# Reading an antibody interface on ribosomal protein mL49

The surface covered here is a patch of strands, loops and the end of a helix on the large ribosomal subunit protein mL49 from Tigriopus californicus. The binder is an antibody Fv.

Target sequence: MLPVYIHHNIKSQVMRTKVARVDGDLFALRDDLKKFLFERYQMDFISQVGEVYGKVIFRGDFEQDFKEFLIAKGF

Starting design: VH: EVKLEESGGGLVQPGGSMKLSCAASGFNFGFMDADWVRQSPEKGLEWVAEIKTKSYNYAIHYAESVKGRFTVSRDDSKSSVYLQMNSLRAEDTGIYYCSGQYLQYWGQGTLVTVSA VL: QVVLTQSPGIMSASPGEKVTITCSASSSVDEVYWFQQKPGTSPKLWIYSTSNLMSGVPARFRGSGSGTSYSLTISRMEAEDAATYYCQQDDDYPWTFGGGTKLEIK

Folding the sequences together gives this model.
Amino acid sequence: MLPVYIHHNIKSQVMRTKVARVDGDLFALRDDLKKFLFERYQMDFISQVGEVYGKVIFRGDFEQDFKEFLIAKGF
Amino acid sequence: EVKLEESGGGLVQPGGSMKLSCAASGFNFGFMDADWVRQSPEKGLEWVAEIKTKSYNYAIHYAESVKGRFTVSRDDSKSSVYLQMNSLRAEDTGIYYCSGQYLQYWGQGTLVTVSA
Amino acid sequence: QVVLTQSPGIMSASPGEKVTITCSASSSVDEVYWFQQKPGTSPKLWIYSTSNLMSGVPARFRGSGSGTSYSLTISRMEAEDAATYYCQQDDDYPWTFGGGTKLEIK
Repeated sequence: MLPVYIHHNIKSQVMRTKVARVDGDLFALRDDLKKFLFERYQMDFISQVGEVYGKVIFRGDFEQDFKEFLIAKGF
Repeated sequence: EVKLEESGGGLVQPGGSMKLSCAASGFNFGFMDADWVRQSPEKGLEWVAEIKTKSYNYAIHYAESVKGRFTVSRDDSKSSVYLQMNSLRAEDTGIYYCSGQYLQYWGQGTLVTVSA
Repeated sequence: QVVLTQSPGIMSASPGEKVTITCSASSSVDEVYWFQQKPGTSPKLWIYSTSNLMSGVPARFRGSGSGTSYSLTISRMEAEDAATYYCQQDDDYPWTFGGGTKLEIK
């Protein structure tokens, strides 16, 4: 099971996609995910690093996108 | 580069109608939820409406102040968002912005003036 | 709906002065967003998810807060920081903005 999770705020319909640390630098992971999404959508997506909980968080529904990214990287 | 360009604003009498357009380019439009936000000196910034993407069945939300009078729509084949405004009132006067990706991207705005 | 109240409505600051703008929510929200707007331009997303600076935003800006109390701080005012700042919440529909704080340079 890939460490990609989606949180849906029912009241506002805002989606957040979280990637749990798989290995290495969280900021490098965030930058790689931003680049991957930019190549696919030509948009720069808002992200944050949750260092305490070891997660990278993107505002939007990227569950499928990030699963594909991780599979391509051999996870 | 993401570009959003509003058009269709102008002068209209109270009770009248107007349709605003927002043309999008430079990105995968089908992925972007789209919003209308207006601005006036008296009320400041006011979120007006949102239309979701196809994957969310184009779900629509309105501010209470425009519900029943305004209709938001989109045409993904033309990369465009629309705002049909009916039964216009003086308090609808303002600059109307097209915005996307949870208000991350903004157009330049188009001025709507509702005056007798 | 969630009402956001900004304070002050207008303020002036000398170059180098610390500036603090507040945003108070009528009910608890998870986070706020800050927009900068200069005359004749559209709003720009400046700070997202309470404390994260958008790309190109100077490091002198800081966002903080939780629950019902949020702030935007400029550690040392610069002339280019003169603008109107709005806080915004997307915790519940309708999404709402604060009334704005007009920041002027002395």

All structures and binding changes are computed predictions, with none measured in the lab. Numbering is sequential along each chain, not by an antibody scheme. Binder residues are marked heavy or light, and all others belong to the target. Each design is made from and compared with the reference, the best design so far.

## 1. Heavy F27V

Heavy Phe27, in CDR-H1, rests against target Gln42 and Met43. Does F27V help, hurt or make no difference?

It is predicted to hurt. The binder has no reliable placement, so new contacts cannot be read. In this starting context, valine may cover too little of the loop.

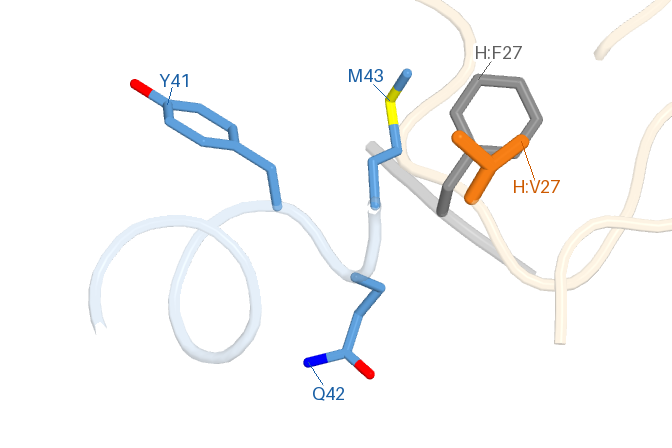
Heavy F27V beside target Tyr41, Gln42 and Met43, with the old side chain gray, the new one orange and target residues blue. Throughout, dashed lines are the polar contacts of just the one model drawn; the text counts only contacts that most of the models share.

## 2. Heavy Y102D + light Y48P

Heavy Tyr102, in CDR-H3, lies against Val14 and Arg59, and its backbone hydrogen-bonds to Arg59. Light Tyr48, in the framework, contacts Ile46 and Ser47 and bonds to the Ser47 backbone. Do these mutations tighten or loosen binding?

They loosen it, by the look of the prediction, and the docking is uncertain. Losing either ring, or putting proline in the framework, could be responsible.

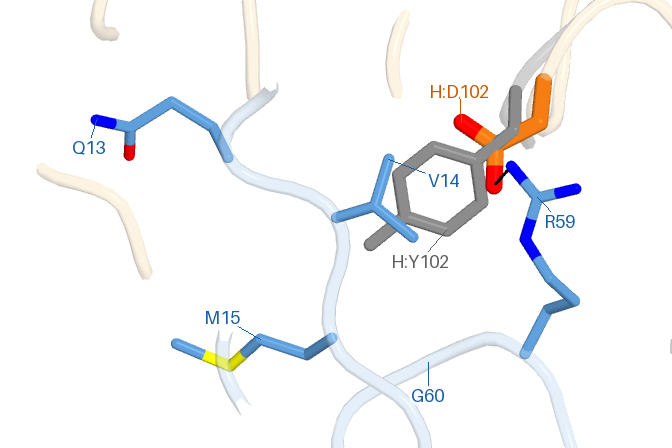
Heavy Y102D with target Val14, Met15 and Arg59.

## 3. Light Y48T

Light Tyr48, over Ile46 and Ser47, now changes alone. Is the Y48T variant predicted to bind more strongly?

No, it appears comparable. Threonine keeps the Ile46 contact and gives up Ser47, suggesting that the ring and its hydrogen bond are dispensable. The reference stays.

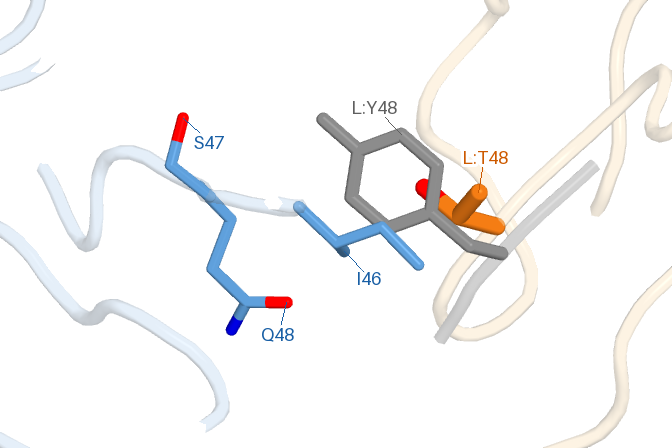
Light Y48T with target Ile46, Ser47 and Gln48.

## 4. Heavy N28A

Heavy Asn28, in CDR-H1, sits against Tyr41 at the helix end, with a hydrogen bond between their backbones. How would you rate N28A?

It is predicted to be neutral, so the reference stays. Alanine preserves both interactions, probably because neither needs the side-chain amide.

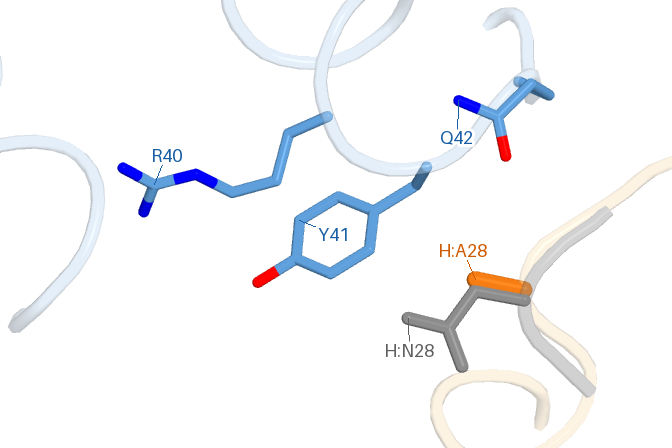
Heavy N28A with target Arg40, Tyr41 and Gln42.

## 5. Heavy Y102W + light D90I + light W95Y

Heavy Tyr102 and two CDR-L3 residues, light Asp90 and light Trp95, all touch Val14. Heavy Tyr102 also contacts Arg59, while light Asp90 forms a salt bridge with Arg59 and a backbone bond to Ser12. Is binding tightened or loosened?

Loosened, the prediction suggests, with no dependable binding geometry. Isoleucine cannot form the salt bridge, but either ring swap might also disturb the fit.

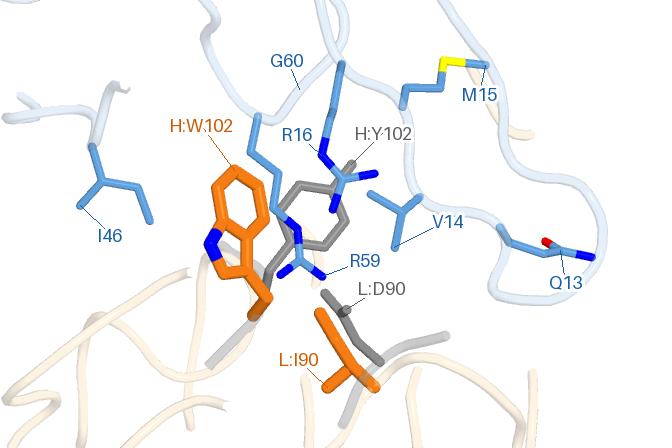
Heavy Y102W and light D90I with target Val14, Arg16 and Arg59.

## 6. Heavy N28A + heavy D33Y

Heavy Asn28 contacts Tyr41, while heavy Asp33, also in CDR-H1, has no consistent target partner. Is this variant predicted to bind more strongly?

Yes, it appears to, and it becomes the reference. Heavy Ala28 keeps the Tyr41 interactions, and heavy Tyr33 grazes Met15 and Asp61. Since N28A alone is neutral, D33Y is the likelier source, perhaps by removing a negative charge near Asp61.

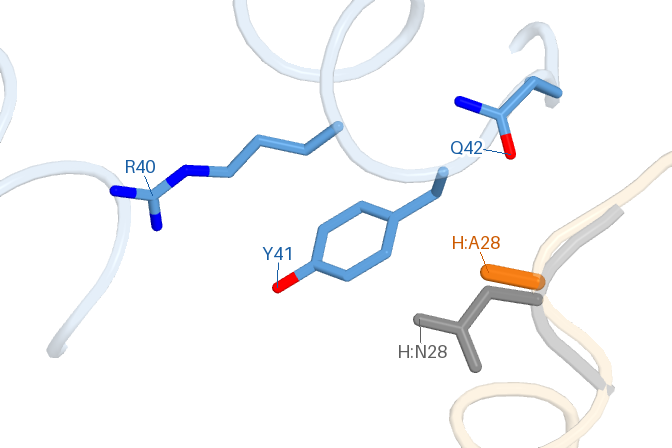
Heavy N28A with target Arg40, Tyr41 and Gln42.

## 7. Heavy Y33I

Heavy Tyr33 only brushes Met15 and Asp61. Does Y33I help, hurt or leave things level?

Predicted binding stays about level, and tyrosine is kept. Isoleucine makes no lasting contact. Heavy Met32 gains Met43, while heavy Tyr56 loses Asp61 and heavy His61 loses Gln13. This fits the idea that shedding aspartate matters more than gaining a ring.

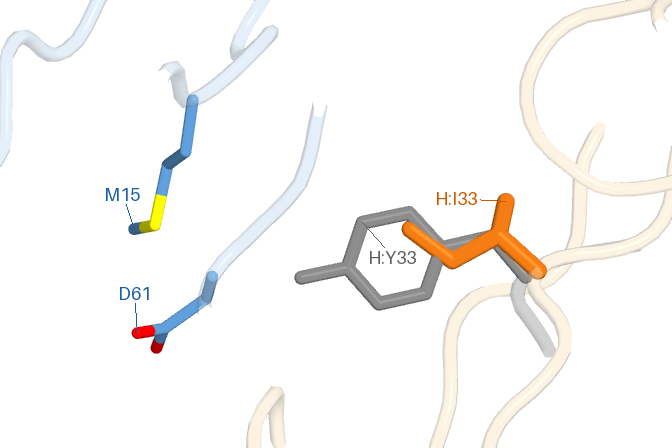
Heavy Y33I with target Met15 and Asp61.

## 8. Heavy Y102S

In this reference, heavy Tyr102 lies against Val14 and Arg59 and hydrogen-bonds to both Arg59 and the Met15 backbone. Does Y102S tighten or loosen binding?

It loosens predicted binding sharply. Only the backbone bond to Arg59 survives at this position, and heavy Tyr56 and heavy His61 lose Asp61 and Gln13, respectively. Serine is probably too short to span the two target strands.

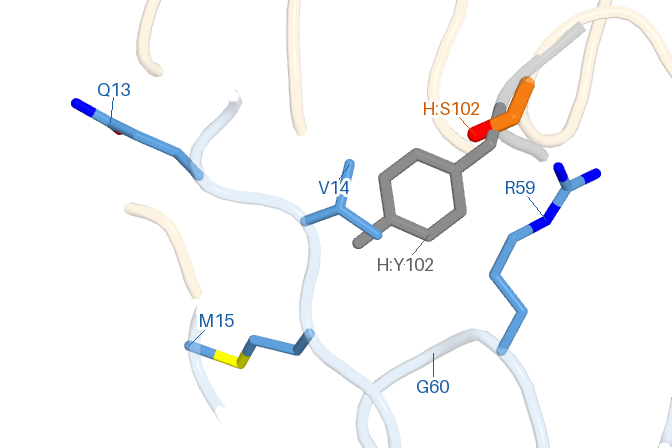
Heavy Y102S with target Val14, Met15 and Arg59.

## 9. Heavy F31H

Heavy Phe31, in CDR-H1, leans on Tyr41. Is the F31H variant predicted to bind more strongly?

Yes, and it becomes the reference. Histidine keeps the Tyr41 contact, and heavy Met32 reaches Met43. A smaller, more polar ring may suit this spot, though the contacts leave the gain unexplained: the Met43 contact also appears in the neutral design 7.

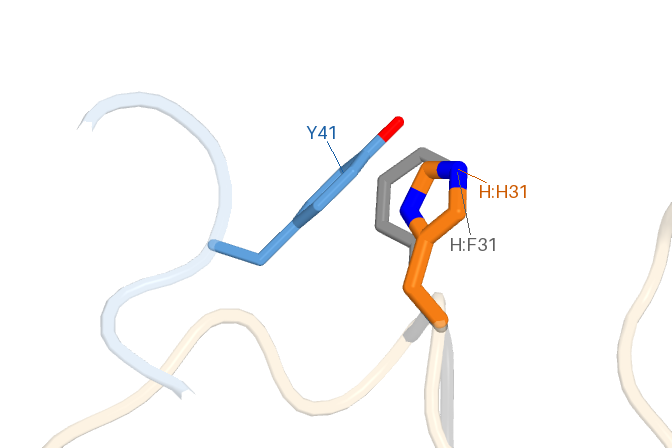
Heavy F31H with target Tyr41.

## 10. Heavy F27V + light Y48T + light D92S

Heavy Phe27 touches Gln42 and Met43, and light Tyr48 touches Ile46 and Ser47. Light Asp92, in CDR-L3, forms a salt bridge with Lys11. How would you rate this combination?

It is predicted to help, and all three mutations are carried forward. Heavy Val27 keeps Met43, light Thr48 keeps Ile46, and light Ser92 touches Lys11 without the salt bridge. Heavy Ala28 gains a backbone bond to Gln42, and light Leu45 replaces light Met54 against Ile46.

Smaller side chains may let the chains settle differently, but no single mutation can take the credit. F27V hurts in design 1, so its effect seems to depend on context.

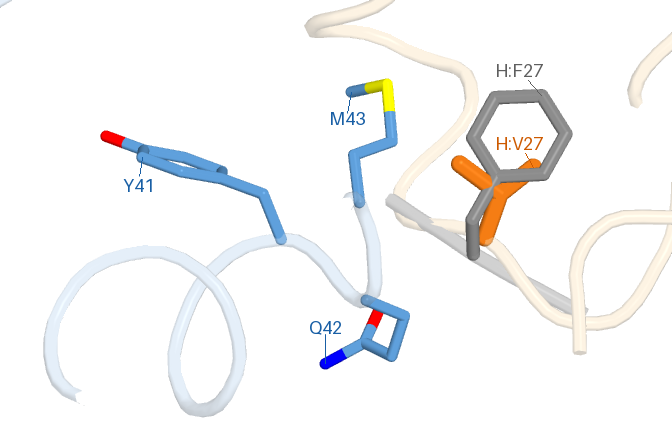
Heavy F27V with target Tyr41, Gln42 and Met43.

## 11. Heavy V27I

Heavy Val27 rests on Met43. With V27I, which adds one carbon, is binding tightened or loosened?

Greatly loosened, in the prediction. Isoleucine still touches Met43, but heavy Ala28 loses its bond to Gln42, and light Tyr93 replaces light Trp95 in bonding to the Ser12 backbone. The extra bulk may nudge CDR-H1 out of position.

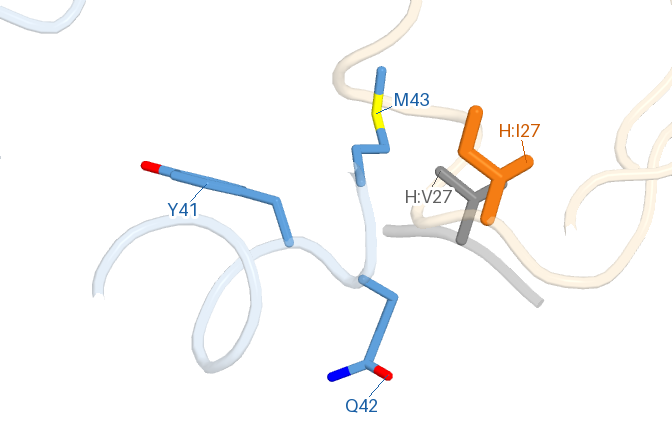
Heavy V27I with target Tyr41, Gln42 and Met43.

## 12. Heavy Q104Y + light S49Y + light D90R

Heavy Gln104, in CDR-H3, bonds to the Asp44 backbone and touches Ile46. Light Ser49, in CDR-L2, bonds to Gln48. Light Asp90 contacts Ser12 and Val14 and now pairs with both Arg16 and Arg59. Is this variant predicted to bind more strongly?

No, it appears to bind far more weakly, with no trustworthy placement. An arginine facing two target arginines would probably be repelled, although either new tyrosine could also crowd the interface.

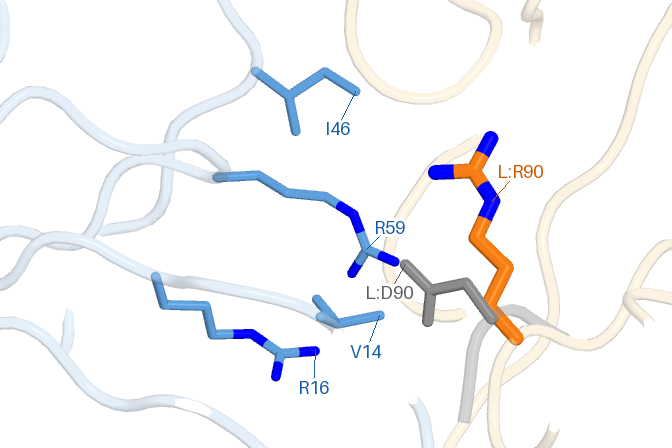
Light D90R with target Val14, Arg16 and Arg59.

## 13. Heavy V27F

Heavy Val27 contacts Met43, and V27F restores the starting residue. Does that help, hurt or change nothing?

It is predicted to hurt. Phenylalanine regains Gln42 and light Tyr93 bonds to Ser12, but heavy Ala28 again loses its bond to Gln42. In this context, both larger residues may obstruct that bond, though size alone cannot explain why isoleucine costs more.

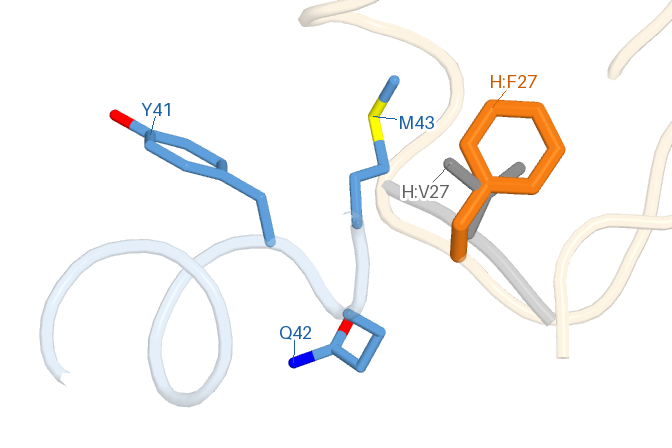
Heavy V27F with target Tyr41, Gln42 and Met43.

## 14. Light T48I

Light Thr48 sits against Ile46. Does the more hydrophobic T48I tighten or loosen binding?

Predicted binding is much looser, and the complex is too uncertain to show contacts. Size alone seems an unlikely cause, since tyrosine is tolerated earlier. Tyrosine and threonine both carry a hydroxyl, so the position may prefer some polarity.

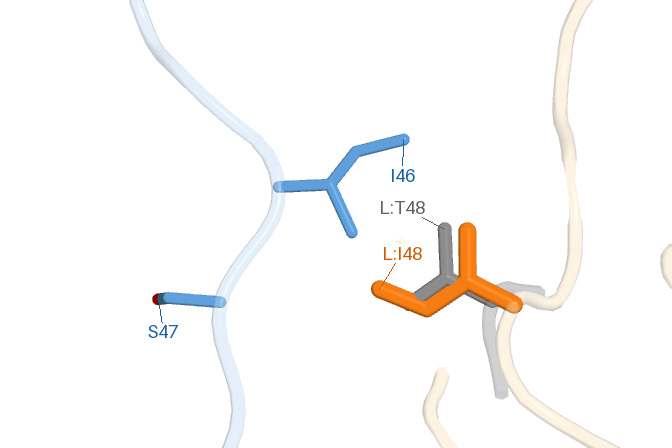
Light T48I with target Ile46 and Ser47.

## 15. Light Y93L

Light Tyr93, in CDR-L3, lies along Ser12 and Gln13, and its backbone bonds to that of Lys11. Is the Y93L variant predicted to bind more strongly?

Yes, it appears to, making it the new reference. Leucine keeps all these interactions, while light Met54 regains Ile46 and light Asp91 loses a backbone bond to Asn9. Leucine may fit the loop more easily, but the contacts offer no clear reason.

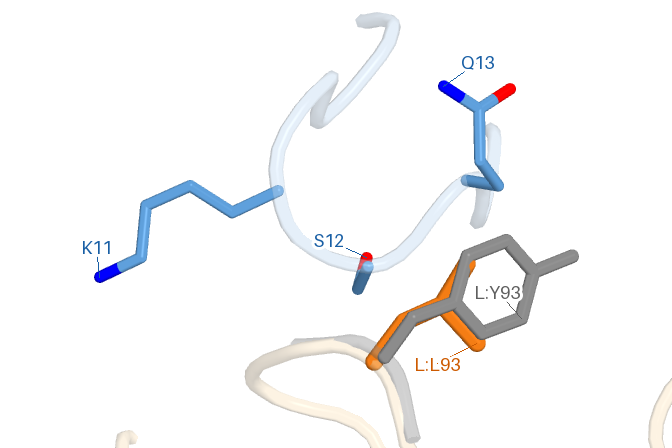
Light Y93L with target Lys11, Ser12 and Gln13.

## 16. Heavy Y33S + light W95I

Heavy Tyr33 now rests on Met15. Light Trp95 touches Val14 and bonds to the Ser12 backbone. How would you rate this pair?

It is predicted to hurt badly. Neither replacement keeps a stable contact. Heavy Lys52 loses Met15, heavy Tyr56 its bond to Asp61, and heavy Tyr102 its hold on Val14, despite new light-chain bonds to Arg59 and Asn9. Removing two rings probably hollows out the packing around Val14 and Met15, though their shares cannot be separated.

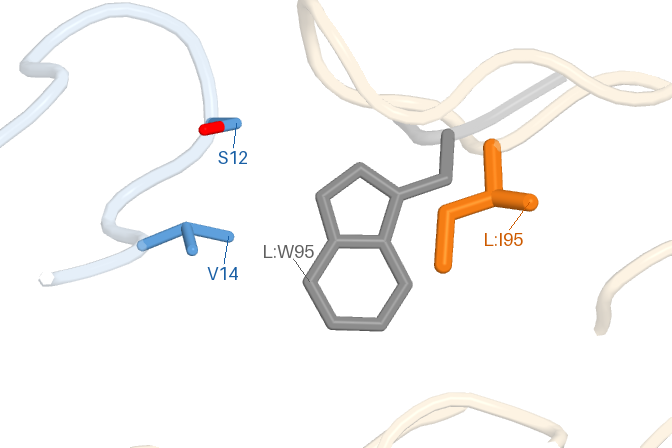
Light W95I with target Ser12 and Val14.

## 17. Heavy G26D + heavy Y33G + light S49P

Heavy Gly26, in CDR-H1, skims Gln42, heavy Tyr33 touches Met15, and light Ser49 bonds to Gln48. Is binding tightened or loosened?

Loosened, going by the prediction. Heavy Asp26 still just skims Gln42, heavy Gly33 and heavy Lys52 lose Met15, and light Pro49 merely grazes Ser47 and Gln48. Light Tyr33 gains a bond to Arg59. Lost packing, the missing serine hydroxyl or altered loop flexibility could each contribute.

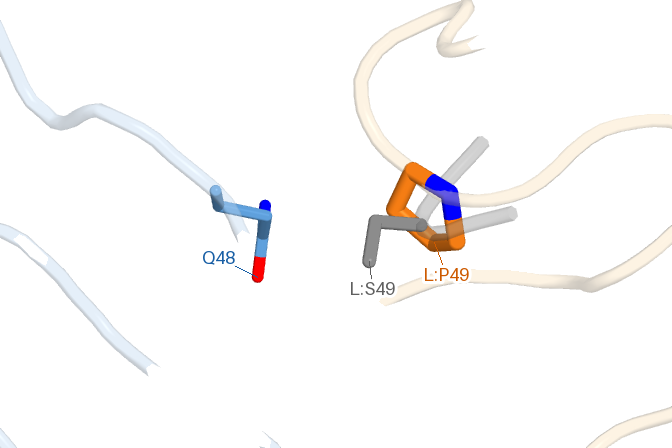
Light S49P with target Gln48.

## 18. Heavy Y102E

Heavy Tyr102 contacts Val14 and Arg59 and hydrogen-bonds to Met15 and Arg59. Is the Y102E variant predicted to bind more strongly?

No, it appears to bind much more weakly. Glutamate keeps those contacts and even adds a salt bridge to Arg59, while heavy Ala28 loses its Gln42 bond and light Met54 loses Ile46. Burying a charge beside Val14 probably costs more than the bridge repays, and glutamate lacks the ring's broad face.

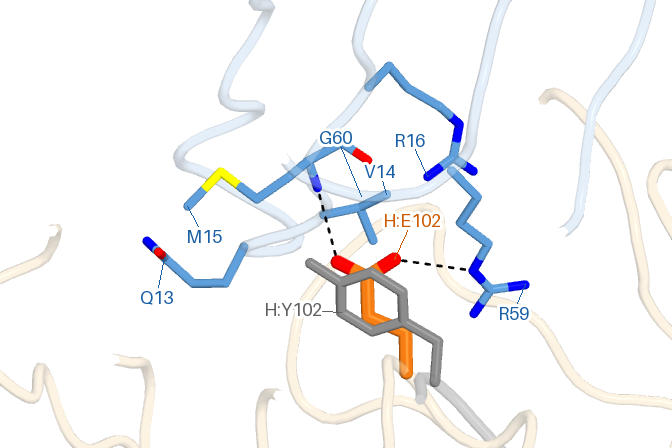
Heavy Y102E with target Val14, Met15 and Arg59.

## What this target wants from a binder

The best overall is design 15, carrying heavy F27V + N28A + F31H + D33Y and light Y48T + D92S + Y93L. Its interface is confidently modelled, and its predicted binding is far better than the start's.

Final design: VH: EVKLEESGGGLVQPGGSMKLSCAASGVAFGHMYADWVRQSPEKGLEWVAEIKTKSYNYAIHYAESVKGRFTVSRDDSKSSVYLQMNSLRAEDTGIYYCSGQYLQYWGQGTLVTVSA VL: QVVLTQSPGIMSASPGEKVTITCSASSSVDEVYWFQQKPGTSPKLWITSTSNLMSGVPARFRGSGSGTSYSLTISRMEAEDAATYYCQQDDSLPWTFGGGTKLEIK

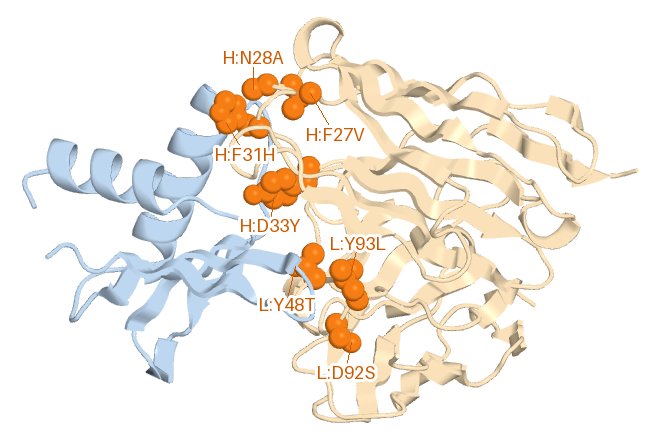
The final complex, with the target pale blue, the binder pale orange and side chains that differ from the start as orange spheres.

Around target Val14 and Arg59, the predictions favor tyrosine at heavy 102, where serine and glutamate both cost heavily. They also support keeping light Trp95 against Val14, an acidic light Asp90 facing Arg16 and Arg59, and small polar partners such as light Ser49 for Gln48, though these change only alongside other mutations. Near Met15, they favor a bulky, uncharged residue at heavy 33.

Along Tyr41 to Met43, the predictions favor histidine at heavy 31 and, in the later designs, valine at heavy 27, with the backbone of heavy 28 bonding to the target. Threonine at light 48 suits Ile46, and leucine at light 93 suits the Lys11 to Gln13 stretch, where a salt bridge to Lys11 appears optional.

The predictions argue against enlarging heavy Val27, putting isoleucine at light 48, placing a positive charge opposite the target's arginines, or trading the aromatic packing around Val14 for a salt bridge.